Minibinder mutations against a Eubacteriales flavodoxin domain-containing protein

The target was a flavodoxin domain-containing protein from Eubacteriales.

Target sequence: MSEVVVIYQSKYGAAKKYAEWIAEALGADLFERRKIAPEKMMEYDTVIYGGGIYAGGIAGISLIGKNYERIKGKNIILFTCGLANTKVEENVKHIREGMEKALPKELMKQAKLYHFRGYMDYSNLTSVHKLMMKMMNNMIVKKPENEKTSEDREFIATYGKAVDFTDQSSIGELVEQYKKYHKVNPN

Starting binder sequence: SEKEEVEKIVEKIAVAWFGYQMRGKPPPLEAARALYEALKAKEEYFNKEIKELLKELKKVVENLEKMQ

Computed backbone of the complex, before any changes:
């Protein structure tokens, strides 16, 4: 019997992988967003939601945003999966700024937020995205070497490849903070 | 030429997309709208890929409008 639920929506598999790791570490129930009704969240004290960053938003995050009034008494944890290097503080700041524009202010103040890095698979893009990546490659390759950033070099090194940036150890802070929360707030 | 103008617009879209994907920074709504309108104005010069890009850009604009 679990006091924690992990819910995810994953287009390319990264958010699912992190959700599985988190659920195993916490002994949580695990559901794919599209396979449950919002009422399922009512059965748990802690709701963890994770989604891939896609097309200007976080996949399925409206589950949390639209149901906030019903779940605001719960421990709420949110995570994102995207291509941006989450060790770069400015990137995390940008991701959070986008979340702040998309979600209720009280939810953003309450929720514990984590940002993970997922897959980079240029070889499996739509024809449109392949065109855009080709143009980016042409532009970056033309730069003088002394003007190339570390992000430019990572792009060149991965262009046309499938690269898995997922890192199981990155869930460590989430797991530790939940365990601290649970010690103070036992059932 | 018109083809070169379309290519320059697509380049700007690619730069904005790269910033969003690789840096987590969504383009400002007004910038996304301007790129959409600029690309749409060249519709008669599109190939299939650029027609698909316009559809994707419209979705990005719509999503950014929801974030307002």
């Amino acid at each position: 019997m679990s006091e924690v639920v992990v819910i995810y929506q994953s287009k390319y598999g990264a958010a699912k992988k992190y959700a599985e790791w988190i659920a195993e570490a916490l002994g949580a129930d695990l559901f794919e967003r599209r396979k449950i009704a919002p009422e399922k969240m009512m059965e748990y004290d802690t709701v963890i939601y994770g989604g891939g960053i896609y097309a200007g938003g976080i996949a399925g995050i409206s589950l949390i945003g639209k149901n906030y009034e019903r779940i605001k008494g719960k421990n709420i944890i949110l995570f994102t999966c995207g291509l941006a290097n989450t060790k770069v503080e400015e990137n995390v700041k940008h991701i959070r700024e986008g979340m702040e524009k998309a979600l209720p202010k009280e939810l953003m103040k309450q929720a514990k937020l984590y940002h993970f890095r997922g897959y980079m698979d240029y070889s499996n893009l739509t024809s449109v995205h392949k065109l855009m990546m080709k143009m980016m490659n042409n532009m970056i390759v033309k730069k003088p070497e002394n003007e190339k950033t570390s992000e430019d070099r990572e792009f060149i090194a991965t262009y046309g490849k499938a690269v898995d940036f997922t890192d199981q150890s990155s869930i460590g802070e989430l797991v530790e903070q939940y365990k601290k929360y649970h010690k103070v707030n036992p059932n | 030429s018109e083809k070169e103008e379309v290519e320059k617009i697509v380049e700007k879209i690619a730069v904005a997309w790269f910033g969003y994907q690789m840096r987590g920074k969504p383009p400002p709504l007004e910038a996304a709208r301007a790129l959409y309108e600029a690309l749409k104005a060249k519709e008669e010069y599109f190939n299939k890929e650029i027609k698909e890009l316009l559809k994707e850009l419209k979705k990005v604009v719509e999503n950014l409008e929801k974030m307002q």

Every structure and outcome described here was predicted by computation, and none was measured.

1. The first design carried the binder mutations p.Phe18His/p.Pro26Asp/p.Glu52Arg/p.Glu56Leu. Phe18, in helix 1, had rested against target Met136, Ile140 and Phe155, and Glu52 against target Val128. Pro26 and Glu56 had grazed target His94 and His129, respectively. The design underperformed the starting binder badly in silico, with no reliable binding pose. A polar histidine probably suited that greasy patch poorly, although any of the mutations could have contributed.

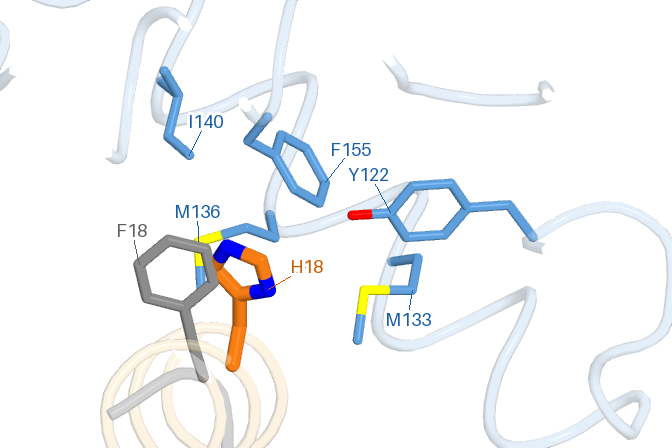
Binder p.Phe18His near target Met136, Ile140 and Phe155, with the old side chain in gray, the new one in orange and target residues in blue. Dashes in these pictures mark polar contacts in a single prediction; some don't hold up in repeat predictions, and the text doesn't count them.

2. In p.Gln21Thr/p.Arg23Lys/p.Asn63Arg, all the replaced residues had hydrogen-bonded to the target: Gln21 to Ala84, backbone to backbone; Arg23 through its backbone to His94; and Asn63 to the Ala55 backbone. Arg23 had also formed a salt bridge with target Glu151. The result was level by the score, so the start remained the working design. Thr21 met target Leu83, Lys23 kept only the backbone bond, and Arg63 bonded to the backbone of target Tyr54 and Ala55. Gains and losses apparently cancelled.

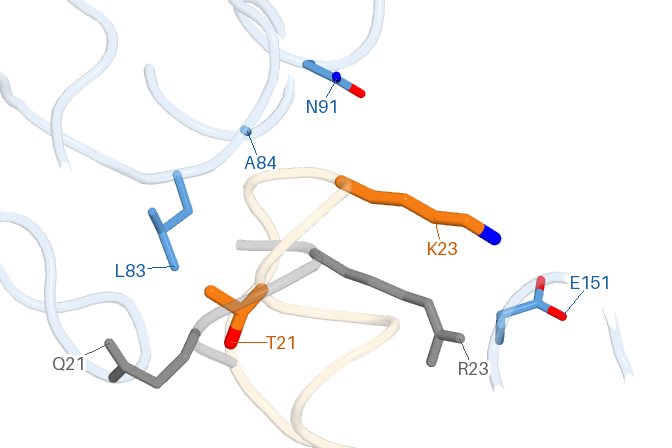
Binder p.Arg23Lys/p.Gln21Thr with target Leu83, Ala84, Asn91 and Glu151.

3. The pair p.Arg23Asn/p.Lys25Arg altered the end of helix 1 and the following loop, where both residues had contacted target His94 and Arg23 had paired with target Glu151. It was computed to be highly unfavorable, and no dependable pose emerged. Short, neutral asparagine may have been a poor match for the acidic surroundings, but the effect of Arg25 could not be separated.

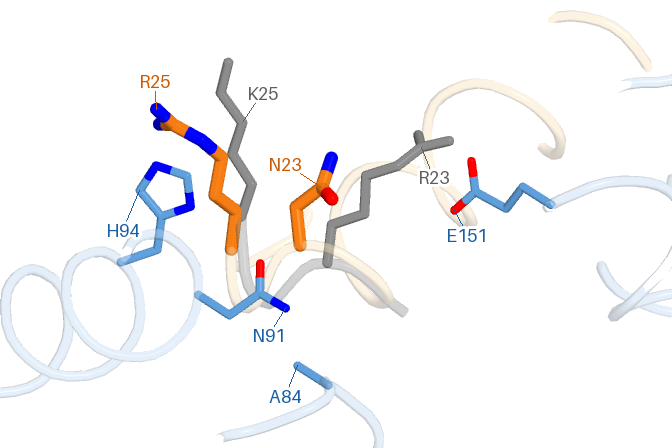
Binder p.Arg23Asn/p.Lys25Arg with target Asn91, His94 and Glu151.

4. With p.Val15Met/p.Arg23Asn, the same Arg23 mutation accompanied replacement of a valine that had lain against target Met139. This design was inferior by the score and could not be placed with confidence. The shared Asn23 suggested that losing the long, positive side chain was costly, though it was never tested alone.

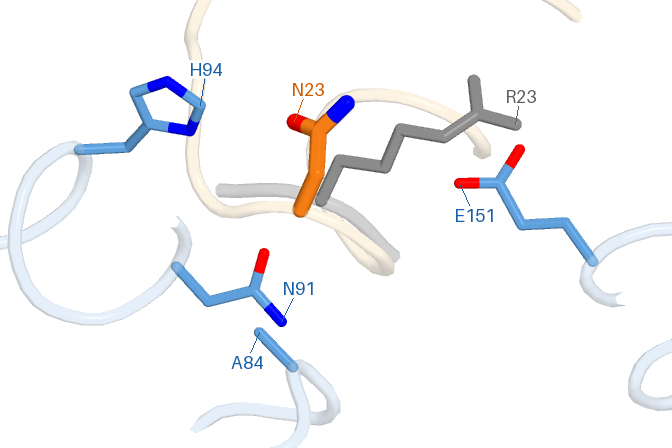
Binder p.Arg23Asn with target Asn91, His94 and Glu151.

5. Next came p.Val10Ala/p.Pro26Val/p.Glu49Gln. Val10 had sat against target Leu131 and Met135, while Pro26 had skimmed target His94, and Glu49 target Ser127, Val128 and Leu131. The design underperformed in silico, and its pose was uncertain. Trimming Val10 plausibly removed useful hydrophobic contact.

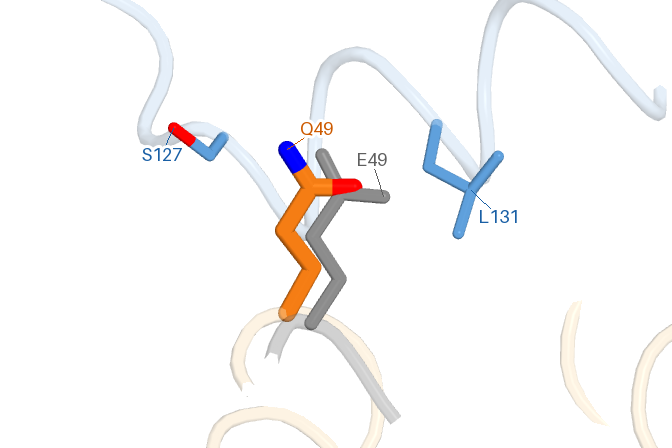
Binder p.Glu49Gln with target Ser127 and Leu131.

6. Both mutations in p.Lys59Leu/p.Asn63Arg fell in helix 3. Lys59 had made no lasting contact, and Asn63 had bonded to the target Ala55 backbone. The pair outperformed the start in silico and became the working design. Arg63 lay against target Ala55, and binder Tyr20 gained contact and a hydrogen bond with that residue. Leu59 stayed off the target. The fit to this target loop may have improved, but Arg63 had also appeared in the neutral design 2 and could not take sole credit.

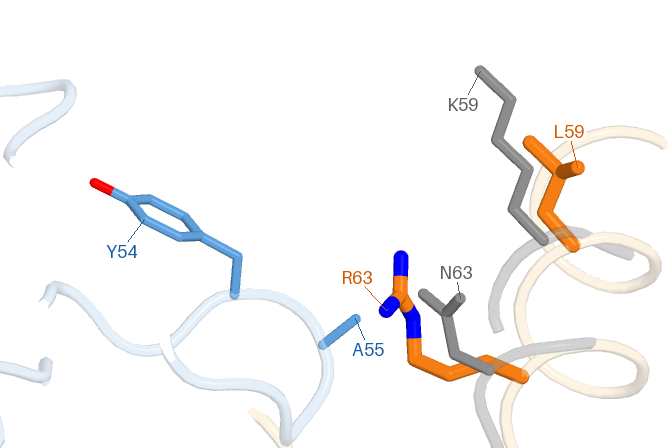
Binder p.Asn63Arg/p.Lys59Leu with target Tyr54 and Ala55.

7. Before p.Arg23Lys/p.Pro26Leu/p.Ala31Glu, Arg23 had touched target Asn91 and paired with target Glu151, whereas Pro26 and Ala31 had no persistent partners. The combination was superior by the score and was carried forward. Lys23 lacked the salt bridge but bonded through its backbone to target His94, Leu26 reached target Gly56, and Glu31 made no stable contact. Binder Gln21 also regained its backbone bond to target Ala84. Leucine probably helped by covering the exposed backbone at the glycine.

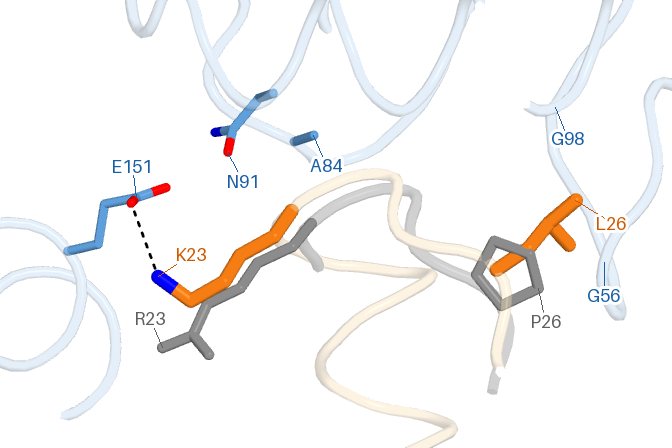
Binder p.Arg23Lys/p.Pro26Leu with target Gly56, Asn91, Gly98 and Glu151.

8. The set p.Glu49Ala/p.Glu52Leu/p.Leu53Phe made helix 3 more hydrophobic. Glu49 had contacted target Ser127, Glu52 had brushed target Val128, and Leu53 had nestled against target Val128 and Met132. By the score, it was far inferior to the working design. Phe53 kept the leucine's partners, but Ala49 made only glancing contact, Leu52 had no regular partner, and binder Glu56 lost its packing against target His129. The bulkier ring may have shifted the helix.

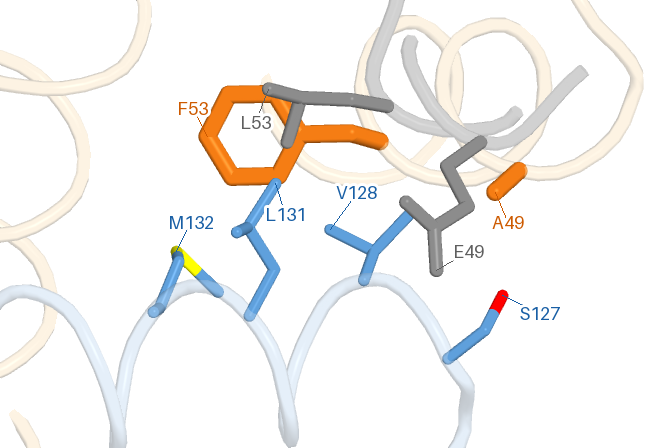
Binder p.Leu53Phe/p.Glu49Ala with target Ser127, Val128, Leu131 and Met132.

9. In p.Lys23Arg/p.Leu26Pro/p.Leu59Lys/p.Arg63Lys, Lys23 had bonded to target His94, Leu26 had covered target Gly56, and Leu59 had been free. Arg63, as modelled in the working design, had bonded to the target Gly56 backbone and leaned on target Gly56 and Gly57. The change was computed to be unfavorable. Arg23 formed salt bridges with target Glu151 and Asp152, yet Pro26 lost contact and Lys63 made no hydrogen bond. A looser hold on the glycine loop seemed to outweigh the added charge pairing.

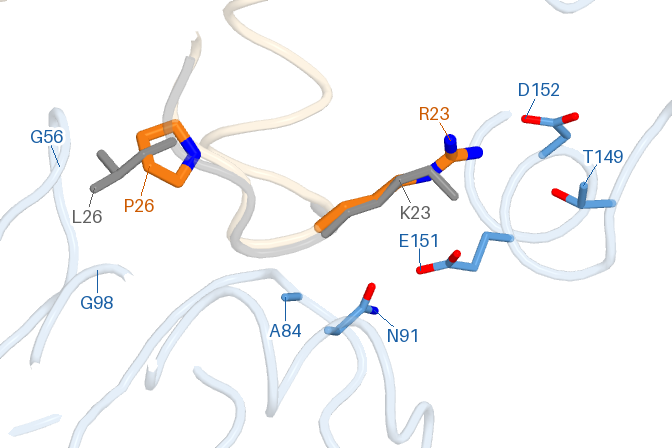
Binder p.Lys23Arg/p.Leu26Pro with target Gly56, Gly98, Glu151 and Asp152.

10. Another design combined p.Glu11Asp/p.Leu53Phe/p.Glu56Arg/p.Arg63Ser. On the target, Glu11 had touched Met135, Leu53 had met Val128 and Met132, Glu56 had hydrogen-bonded to His129, and Arg63 had bonded to Gly56. It underperformed in silico by a wide margin. Asp11 moved to target Met139 and Phe53 added target Leu131, but Arg56 and Ser63 made neither of the old hydrogen bonds. Those losses, or crowding by Phe53 as suspected in design 8, were possible causes.

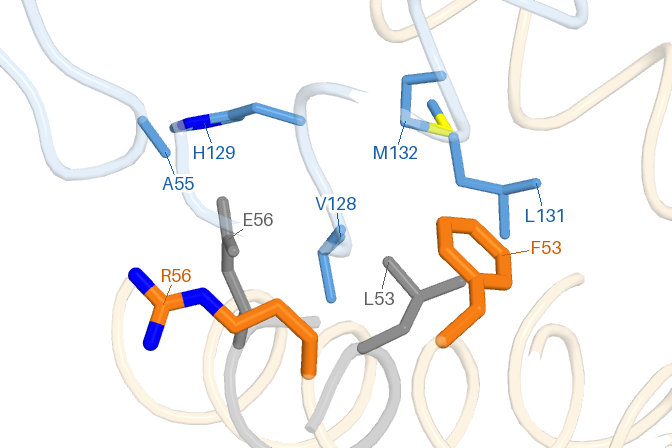
Binder p.Leu53Phe/p.Glu56Arg with target Val128, His129, Leu131 and Met132.

11. The mutations p.Glu7Lys/p.Gly19Gln/p.Tyr20Gln/p.Gln21Thr all lay in helix 1. Glu7 had grazed target Met135, and Gly19 had lacked a partner. Tyr20 had touched target Ile53 and bonded to the target Gly56 backbone, while Gln21 had bonded to target Ala84. This design outperformed the working design in silico and replaced it. Thr21 kept the backbone bond and added target Leu83, although Gln20 only skimmed the target, as did Lys7. The contacts did not fully explain the gain; Gln19, which had no steady partner, may have stabilized the helix better than glycine.

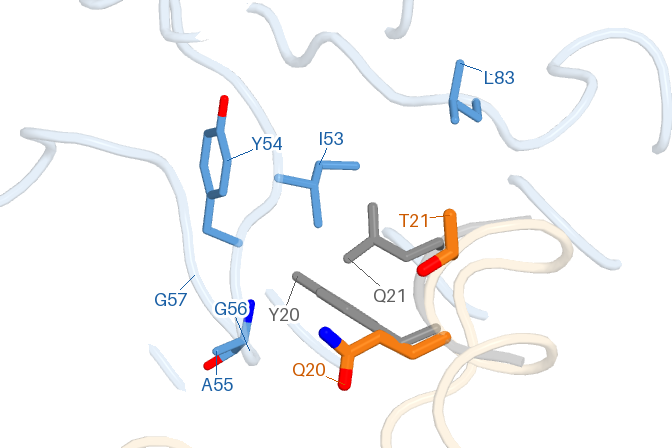
Binder p.Tyr20Gln/p.Gln21Thr with target Ile53, Ala55, Gly56 and Leu83.

12. Ahead of p.Thr21Phe/p.Met22Phe/p.Leu26Ile/p.Leu59Glu, Thr21 and Met22 had both rested on target Leu83, with Thr21 also bonded to target Ala84. Leu26 had spanned target Gly56 and Gly98, and Leu59 had been free. The result was inferior by the score. Phe21 kept the bond but turned to target Tyr54 and Ala55, and Phe22 added target Met120, Met133 and Phe155. Meanwhile, Ile26 hardly reached the glycines and binder Val10 lost target Leu131. The rings perhaps gained contact at the expense of the fit elsewhere.

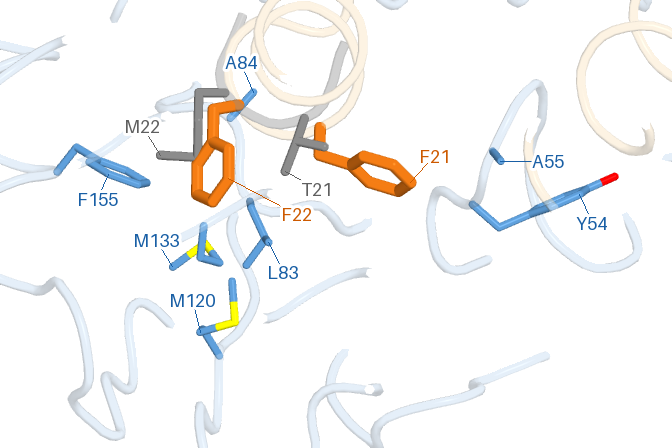
Binder p.Met22Phe/p.Thr21Phe with target Tyr54, Leu83, Met120, Met133 and Phe155.

13. The set p.Ile13Met/p.Phe18Ile/p.Lys25Glu/p.Glu56Lys replaced Ile13, at the fringe of target Met132, and Phe18, against target Met136, Ile140 and Phe155. It also reversed the charges of Lys25, beside target His94, and Glu56, bonded to target His129. It was computed to be strongly unfavorable and yielded no trustworthy pose. Isoleucine may not have filled the ring's space, and the reversals could have added to the damage.

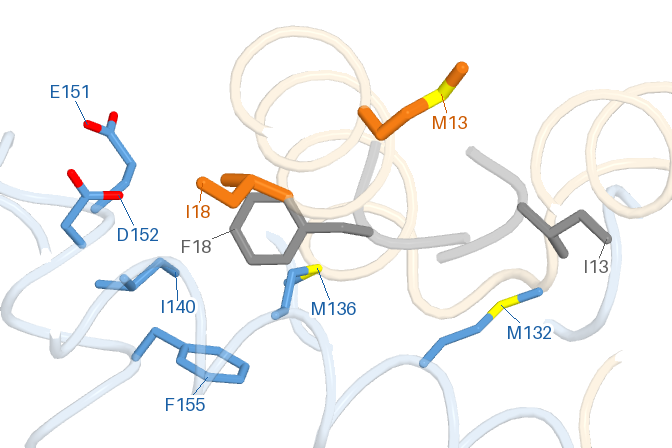
Binder p.Phe18Ile/p.Ile13Met with target Met132, Met136, Ile140 and Phe155.

14. In p.Ile13Lys/p.Phe18Ile/p.Arg63Lys, the same Ile13 and Phe18 contacts were involved, along with that of Arg63 with target Ala55. The design underperformed severely in silico, again without a settled pose. Every replacement of Phe18 had now accompanied a large loss, which suggested that its large nonpolar ring was an anchor, though no design changed it alone.

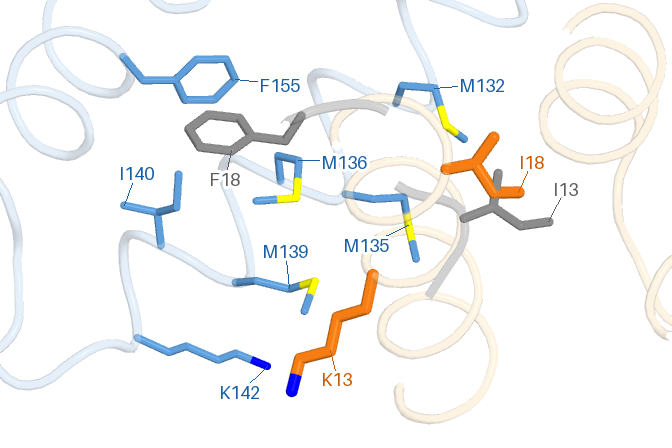
Binder p.Phe18Ile/p.Ile13Lys, laid onto the earlier design's pose, with target Met132, Met136, Ile140 and Phe155.

15. With p.Lys23Arg/p.Leu26Pro/p.Arg63Ala, the affected contacts were Lys23 with target His94, Leu26 with target Gly56 and Gly98, and Arg63 with target Ala55. By the score, this design was inferior. Arg23 kept the backbone bond and restored the salt bridge to target Glu151, but Pro26 fell out of contact and Ala63 scarcely reached the target. As in design 9, charge pairing apparently did not compensate for uncovering the loop.

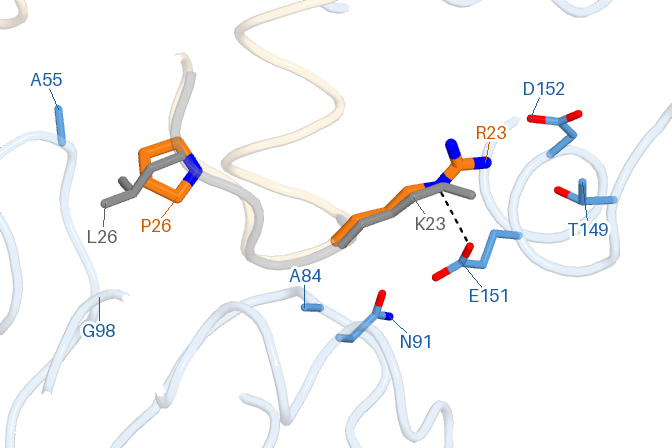
Binder p.Lys23Arg/p.Leu26Pro with target Ala55, Gly98, Glu151 and Asp152.

Design 11, which also carried the mutations of designs 6 and 7, was the best overall. It was far superior to the start by the score, and its interface was predicted with confidence.

Final binder sequence: SEKEEVKKIVEKIAVAWFQQTMKGKLPPLEEARALYEALKAKEEYFNKEIKELLKELKLVVERLEKMQ

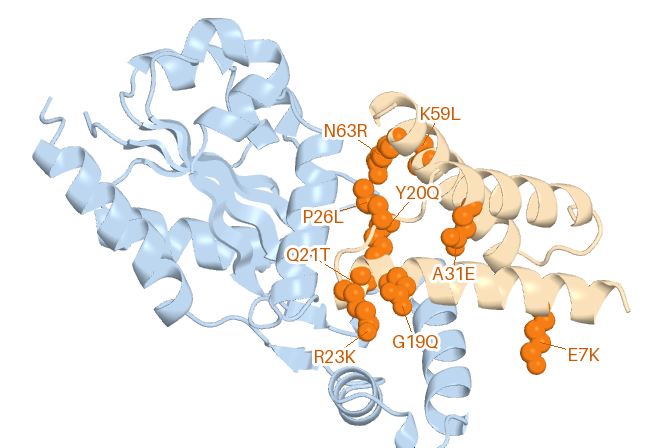
The final complex, with the target in pale blue, the binder in pale orange and side chains that differ from the start as orange spheres.

The predictions favored a largely nonpolar binder face against target Met132, Met135, Met136 and Met139. Binder Val10, Ala14, Val15, Trp17 and Leu53 supplied it, with Phe18 reaching target Ile140 and Phe155. Around this core, they favored binder Thr21 and Met22 against target Leu83, a long basic residue at 23, Leu26 over target Gly56 and Gly98, Glu56 bonded to target His129, and Arg63 along the target Ala55 loop. Because mutations always came in groups, these preferences remained inferences. The predictions argued against replacing binder Phe18, shrinking Val10 or Arg63, placing asparagine at 23, adding aromatic bulk at 21, 22 or 53, or trading loop coverage for a salt bridge.